# An antibody Fv against a DUF4440 domain-containing protein

The target was a DUF4440 domain-containing protein from Actinomycetes, possibly a single domain of it: MSDSDLQEIRDVVARIEHAQHGELVEEFVSLFRADAVWTTGHGKRLYGRDAIAEFTAGVLPGSTAEGTATYEVDRVLFLRPDVAAVTVRQQYRSRSGAETAAGAPMYVMTKEDGRWLLAANQNTIVVGSA

The starting Fv, numbered sequentially along each chain, was: VH: EVQLVQSGAEVKKPGESLRISCKGSGYNFLNSFITWVRQMPGKGLEWMGRIDTFDSETNYSPSFQGHVTISADKSISTAYLQWSSLKASDTAMYYCARIYLSTPGGLDYWGQGTLVTVSS VL: DIQMTQSPSSLSASVGDRVTITCRASQSIIRALNWYQQKPGKAPKLLIYAASNLQSGVPSRFSGSGSGTDFTLTISSLQPEDFATYYCQQYLNRPPLTFGQGTKVEIK

In silico complex, binder last:
């Protein structure tokens, strides 16, 4: 694993945040493999990029009206040179900047034809202090 | 300006059917669950059930399973609570409330309530 | 189903008093607990989510604490507008997402 791979993985997480903040449905969906799995913070399972796209198109528009989350890479664990488990810290804030909640997602990414893509996303709502 | 506006008070007889409504505005309705809560006169809050407004997946409290139906019409951002055959014990205040899926936590906005009176 | 038991069922206190209400779950709910305030004739209002997080617009005299099975709502200095009934609710992972029986707070 190279410093280039680490930077590319961080760039994918940055694009997740950018797409969420801009409510950019196609940009968000493009980060996923065709066979990706997403489990939402409320436990809904989305199997495949088509299901992820349909869900995202339904819920992402208007989602930033009450606040947004920042996404910070916590740790990258390379399972193989082309497979990474990525822990992320989410901090939710209201439109006024007040901290409202936290998330702790795990993203599994694979390098496909020179590009890192999301293979599995597990969102986790932080319910209590760690 | 998130709002949940419920249909007006109802006076009914046992055995009659009834559907009450809850219209959400000021947010993306599909990015929420709508929960129905009963409060009998002088009593506490009872969780009845909820609906995922994206795909209409519903969950009921065992106490209400088979007695009520929760549904939604996403084209008009409206959830419904329905009885096919009312009982006198259904006399209560009924609230709808949302869980917004982009923020964590509880039922952050509530409708004003719909009073249902069932008497013979 | 997870049962939620509140204590006391009612209390009387004076303006300026510290008021403490407890809520006990029949099994661990980690920190998946909300607190609501309901004034007579009004819909409930969310005060606290995830045991200790203050909802936007709620005065800082309200606070929540606890984890596991035992939870507390505290009003540090009771105000006249705090006359209400308070409910806890668990939301751990599966319906029903049960409420406590309520605690009525009366101003002397």
């Amino acid at each position: 694993m190279s410093d280039s791979d680490l930077q590319e993985i961080r760039d994918v997480v940055a694009r997740i945040e950018h797409a969420q903040h801009g409510e950019l449905v196609e940009e968000f969906v493009s980060l996923f493999r065709a066979d990706a799995v997403w489990t939402t913070g409320h436990g809904k399972r989305l199997y495949g990029r088509d299901a992820i796209a349909e869900f995202t198109a339904g819920v992402l528009p208007g989602s930033t009206a009450e606040g947004t989350a920042t996404y910070e890479v916590d740790r990258v664990l390379f399972l193989r040179p082309d497979v990474a488990a990525v822990t992320v810290r989410q901090q939710y804030r209201s439109r006024s900047g007040a901290e409202t909640a936290a998330g702790a997602p795990m993203y599994v990414m694979t390098k496909e034809d020179g590009r890192w893509l999301l293979a599995a996303n597990q969102n986790t709502i932080v319910v209590g202090s760690a | 300006e998130v709002q949940l506006v419920q249909s007006g008070a109802e006076v009914k007889k046992p055995g009659e059917s009834l559907r009450i409504s809850c219209k959400g505005s000021g947010y993306n309705f599909l990015n929420s669950f709508i929960t129905w809560v009963r409060q009998m006169p002088g009593k506490g809050l009872e969780w009845m059930g909820r609906i995922d407004t994206f795909d209409s997946e519903t969950n009921y409290s065992p106490s209400f399973q088979g007695h009520v139906t929760i549904s939604a019409d996403k084209s008009i951002s409206t959830a419904y609570l329905q009885w096919s055959s009312l009982k006198a014990s259904d006399t209560a205040m009924y609230y709808c409330a949302r869980i917004y899926l982009s923020t964590p936590g509880g039922l952050d906005y509530w409708g004003q309530g719909t009073l249902v009176t069932v008497s013979s | 189903d997870i049962q939620m038991t509140q204590s006391p069922s009612s209390l009387s206190a004076s303006v300026g008093d510290r008021v403490t209400i407890t809520c006990r779950a029949s099994q661990s709910i980690i920190r998946a607990l909300n607190w609501y305030q309901q004034k007579p004739g009004k819909a409930p209002k969310l005060l606290i989510y995830a045991a200790s997080n203050l909802q936007s617009g709620v005065p800082s005299r309200f606070s929540g604490s606890g984890s596991g099975t035992d939870f507390t709502l505290t009003i540090s200095s009771l105000q006249p507008e705090d006359f209400a009934t308070y409910y806890c609710q668990q939301y751990l992972n599966r319906p029903p997402l049960t409420f406590g029986q309520g605690t009525k707070v009366e101003i002397k």

All structures and outcomes here are model predictions, and experiments might show otherwise.

## The VH loops at target H42, K44 and Y92

The first design carried VH F33I, replacing a CDR-H1 ring that lay against target H42. The substitution was predicted to make the Fv a much looser binder than the starting design. No reliable pose emerged, perhaps because branched isoleucine could not offer histidine the same flat face.

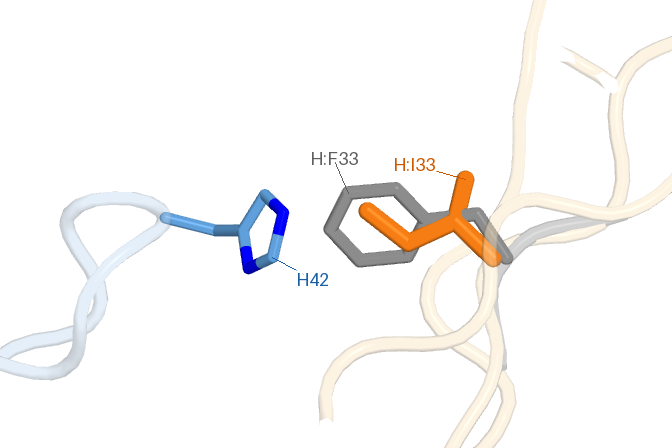
VH F33I beside target H42, with the old side chain in gray, the new one in orange and target residues in blue. These views use one predicted model apiece and draw its polar contacts as dashes; a bond that most other predictions lack is treated as absent in the text.

VH D52A removed a CDR-H2 carboxylate that formed a salt bridge with target K44. Predicted binding worsened. The model could not place this design with confidence, and the lost charge pair was the probable cause.

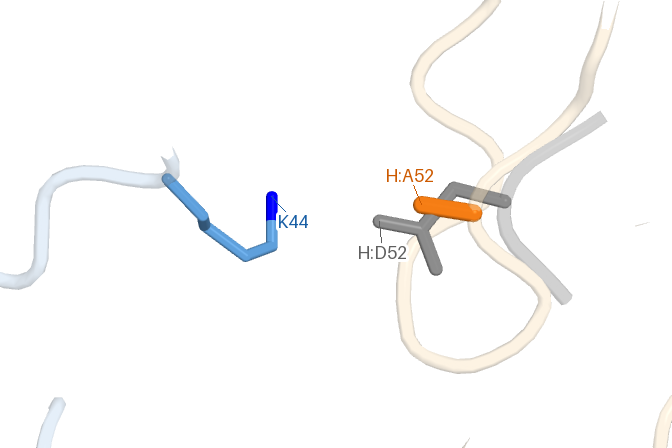
VH D52A with target K44.

VH S102N lengthened a CDR-H3 residue that only grazed target S63 and Y92. The predicted effect was stronger binding, and this design became the current lead. Asparagine packed against Y92, although VL R31 lost contact with target V127. The longer amide apparently spanned a gap that serine had left open.

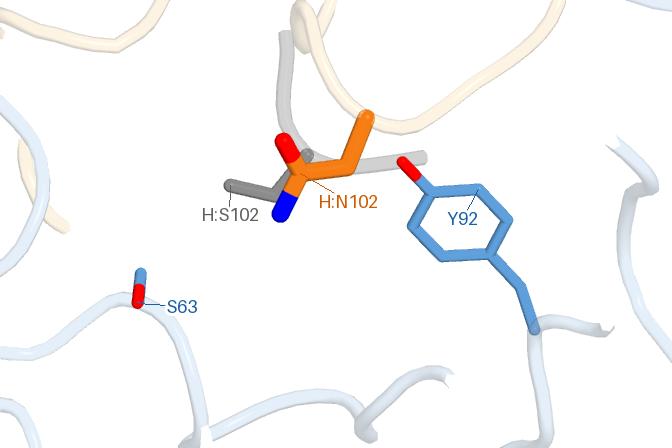
VH S102N with target S63 and Y92.

## The target helix and the neighboring strand

VH L30V/Y100D changed two residues together. The leucine had rested on target G58, while the tyrosine had packed against target E66 and hydrogen-bonded to the backbone of target S63. The computed comparison placed this design far below the current lead, with no dependable pose. Valine may have fallen short of the helix, and aspartate may have been repelled by E66, but the two effects could not be separated.

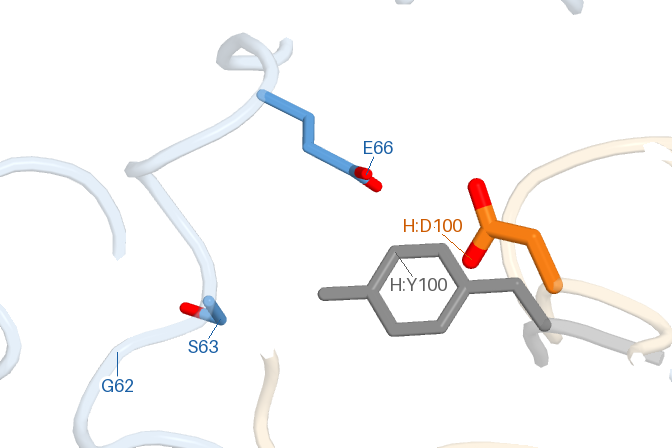
VH Y100D with target G62, S63 and E66.

VH D52G returned to the aspartate paired with target K44, this time deleting the side chain. Engagement with the target was predicted to be severely impaired. As with alanine, no convincing complex formed. Both results suggested a need for the carboxylate, and glycine may also have loosened the loop.

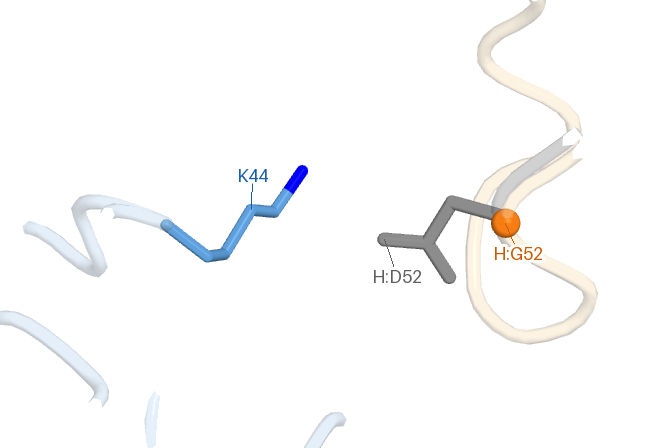
VH D52G with target K44.

VH D55Y replaced the other CDR-H2 aspartate bridged to target K44. It was expected to make the Fv a far looser binder than the current lead. The pose became uncertain, suggesting that a bulky neutral ring could not stand in for the charge, even with VH D52 intact.

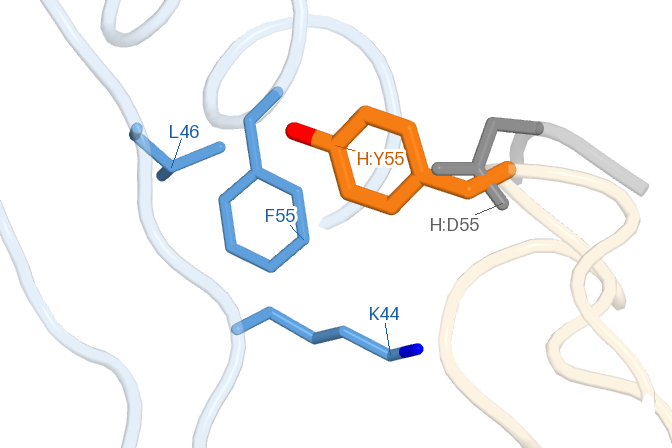
VH D55Y with target K44, L46 and F55.

## The CDR-H3 edge at target A101

VH P104N exchanged a proline that, in the current lead, sat only loosely by target A101 and I125. Modelled binding improved, and the substitution was kept. Asparagine packed against A101, and VL Y49 gained a hydrogen bond to the backbone of target E99. Releasing the proline's constraint may have let the loop settle, while the amide suited a surface with exposed backbone.

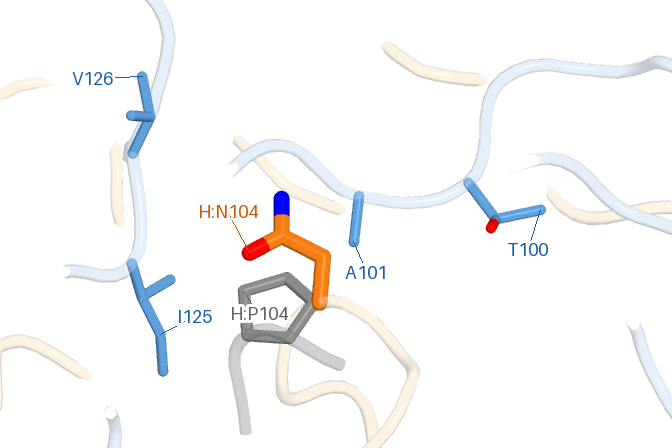
VH P104N with target T100, A101, I125 and V126.

## CDR-H1, CDR-H3 and the end of the target helix

VH N28Y replaced an asparagine that hydrogen-bonded to the backbone of target G58, V59 and P61. The computed effect was much weaker binding. No trustworthy pose was found. A compact amide can satisfy the free backbone groups at a helix end, and tyrosine was probably too long and rigid to do so.

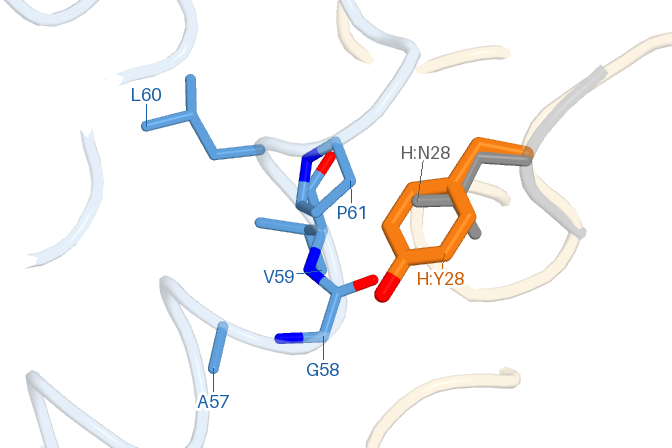
VH N28Y, laid onto the earlier design's pose, with target A57, G58, V59, L60 and P61.

VH L30F enlarged the leucine resting on target G58. The prediction put this design well below the current lead, and its placement on the target was unresolved. Glycine lets a partner approach the helix backbone closely, and a rigid ring may have fitted that spot less well than leucine.

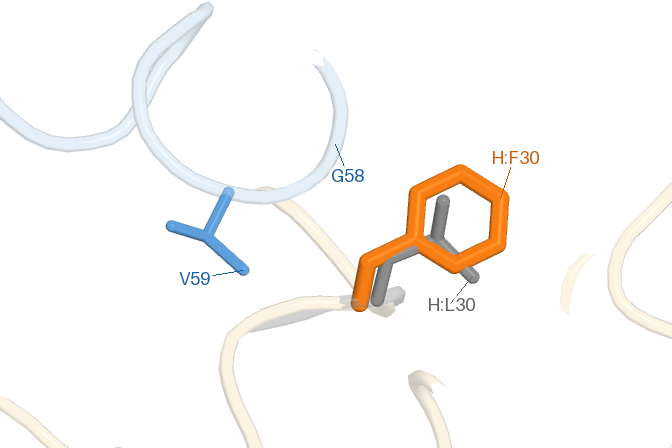
VH L30F with target G58 and V59.

VH N102G removed the amide that packed against target Y92 and, by this stage, hydrogen-bonded to the backbone of target S63. Engagement was expected to be greatly impaired. Glycine merely brushed Y92 and target A101. Together with the serine comparison, this suggested that the position needed enough reach to meet the target.

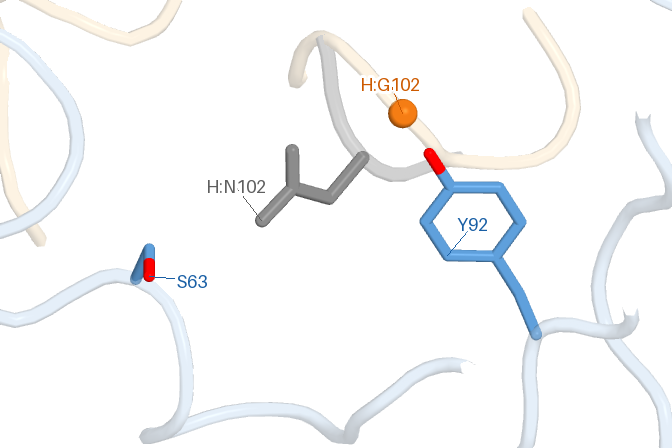
VH N102G with target S63 and Y92.

VH N31R put a long, positive side chain in place of an asparagine that touched target V59. It was predicted to make the Fv a much tighter binder, and the design became the current lead. Arginine hydrogen-bonded to the V59 backbone and packed along V59 and target S63. VH N28 gave up its own bond to V59, but VH L101 gained packing there, and VH N102 formed a backbone hydrogen bond with target H42. A positive group suits the carbonyls at a helix's C-terminal end, which may explain the gain.

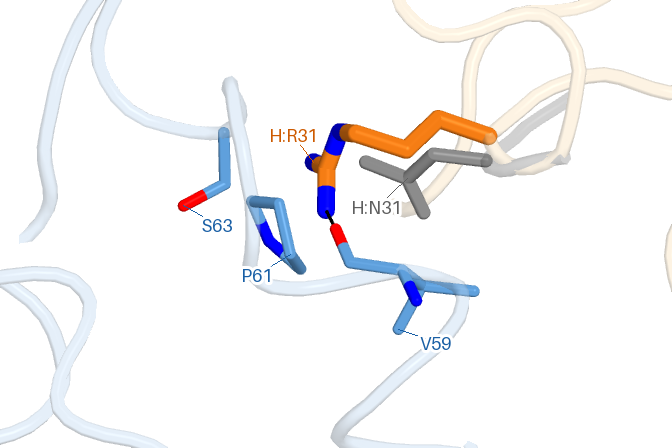
VH N31R with target V59, P61 and S63.

VH Y100L/VL R94G combined a change at the tyrosine packed against target E66 with one at a CDR-L3 arginine that had no lasting target contact. Predicted binding improved, and both substitutions were carried forward. Leucine kept the packing against E66, glycine made no steady contact, and VH D108 no longer lay close to the like charge of E66. Relief of that repulsion may have helped, but neither substitution could be credited alone.

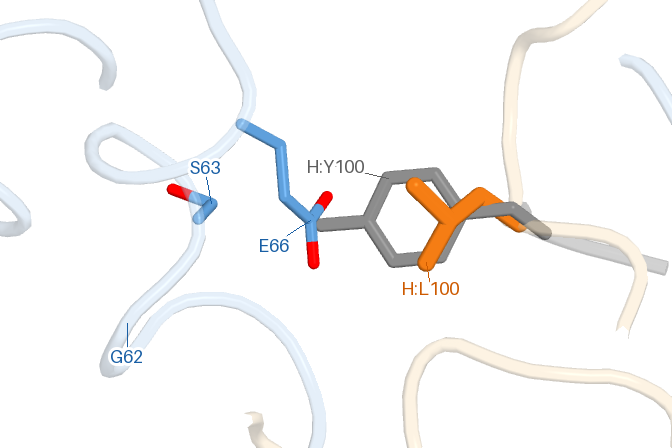
VH Y100L with target G62, S63 and E66.

## The target's C-terminal tail

VL L92I altered a CDR-L3 leucine that only skimmed target V127. The predicted effect was weaker binding. Isoleucine held no steady contact, and VL Y49 lost its packing against target T100. Branching nearer the backbone may have shifted VL, though the contacts gave no direct explanation.

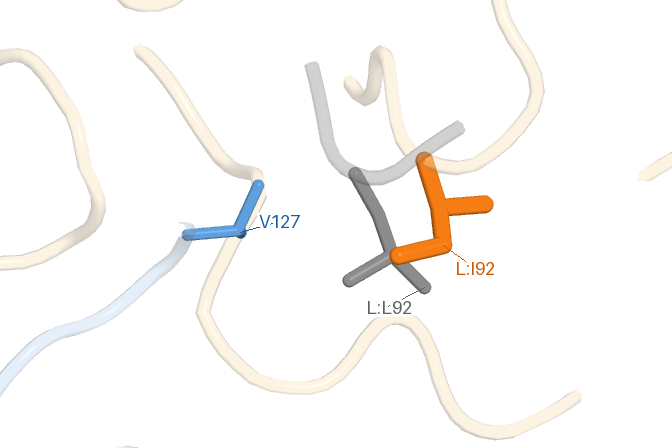
VL L92I with target V127.

VH N104G removed an amide that now hydrogen-bonded to the backbone of target T100 and S129. The model placed this design below the current lead. Glycine scarcely reached T100, although VL A50 gained packing against target G128. Since asparagine outperformed both proline and glycine, its hydrogen bonds probably mattered more than loop freedom alone.

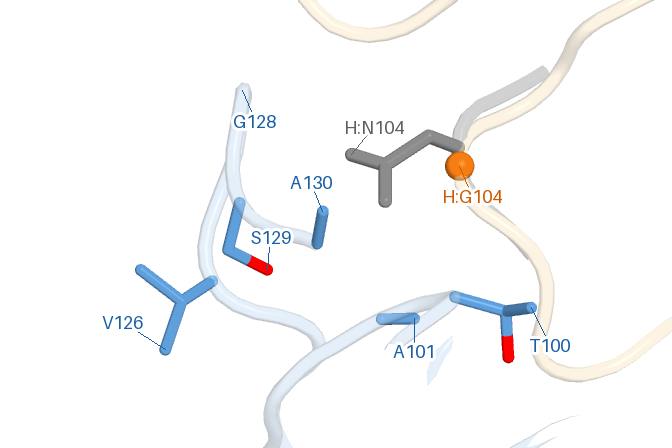
VH N104G with target T100, A101, V126, G128, S129 and A130.

VL A50Y enlarged a CDR-L2 alanine in light contact with target G128, S129 and A130. Engagement was predicted to be badly impaired. Tyrosine did pack against target V127 and G128, but the backbone hydrogen bonds from VH N104 to target T100 and from VL Y49 to target E99 disappeared. The ring seemed to have wedged the neighboring surfaces apart.

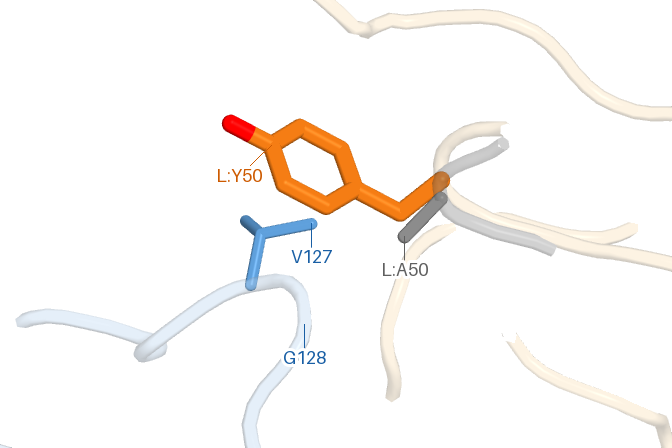
VL A50Y with target V127 and G128, the old binder laid onto the new pose.

## CDR-H2 at target K44

VH D55K reversed the charge of an aspartate bridged to target K44. It was predicted to make the Fv a far looser binder than the current lead, and no credible pose remained. Lysine would have repelled K44, but since neutral tyrosine also fared poorly, losing the carboxylate was the probable common cause.

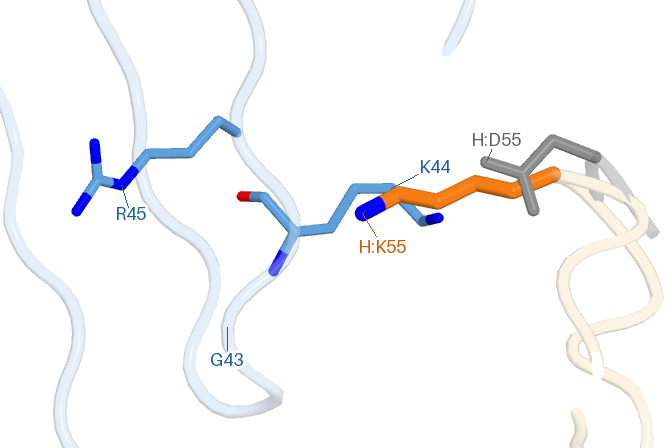
VH D55K, laid onto the earlier design's pose, with target G43, K44 and R45.

## What the target favored

The best design carried VH N31R/Y100L/S102N/P104N and VL R94G, and its predicted binding was far better than at the start: VH: EVQLVQSGAEVKKPGESLRISCKGSGYNFLRSFITWVRQMPGKGLEWMGRIDTFDSETNYSPSFQGHVTISADKSISTAYLQWSSLKASDTAMYYCARILLNTNGGLDYWGQGTLVTVSS VL: DIQMTQSPSSLSASVGDRVTITCRASQSIIRALNWYQQKPGKAPKLLIYAASNLQSGVPSRFSGSGSGTDFTLTISSLQPEDFATYYCQQYLNGPPLTFGQGTKVEIK

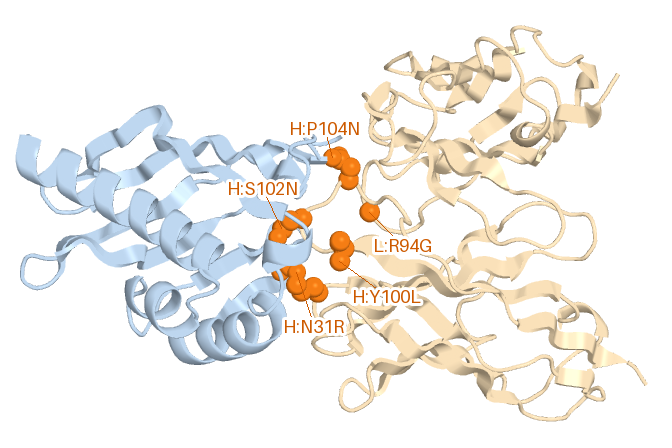
The whole final complex, with the target in pale blue, the binder in pale orange and side chains that differ from the start as orange spheres.

The predictions favored acidic residues around target K44. VH D52 and D55 tolerated none of the replacements tried, and VH E57 joined them in the confidently modelled final complex. The predictions also favored an aromatic ring at VH 33 against target H42, while the unvaried VH F54 packed against target E54 and F55. Along the helix, the preferred set was asparagine at VH 28, leucine at VH 30 and arginine at VH 31, which ultimately also formed a salt bridge with target E66.

In CDR-H3, the predictions favored asparagine at VH 102 and 104, reaching target Y92 and the backbone of target T100 and S129. Leucine at VH 100 suited target E66, though it was tested only alongside VL R94G. The changes to avoid were bulky rings at VH 28, VH 30 and VL 50, glycine at VH 102 or 104, isoleucine at VL 92, any loss of the aspartates facing K44 and, less certainly, an acid facing E66.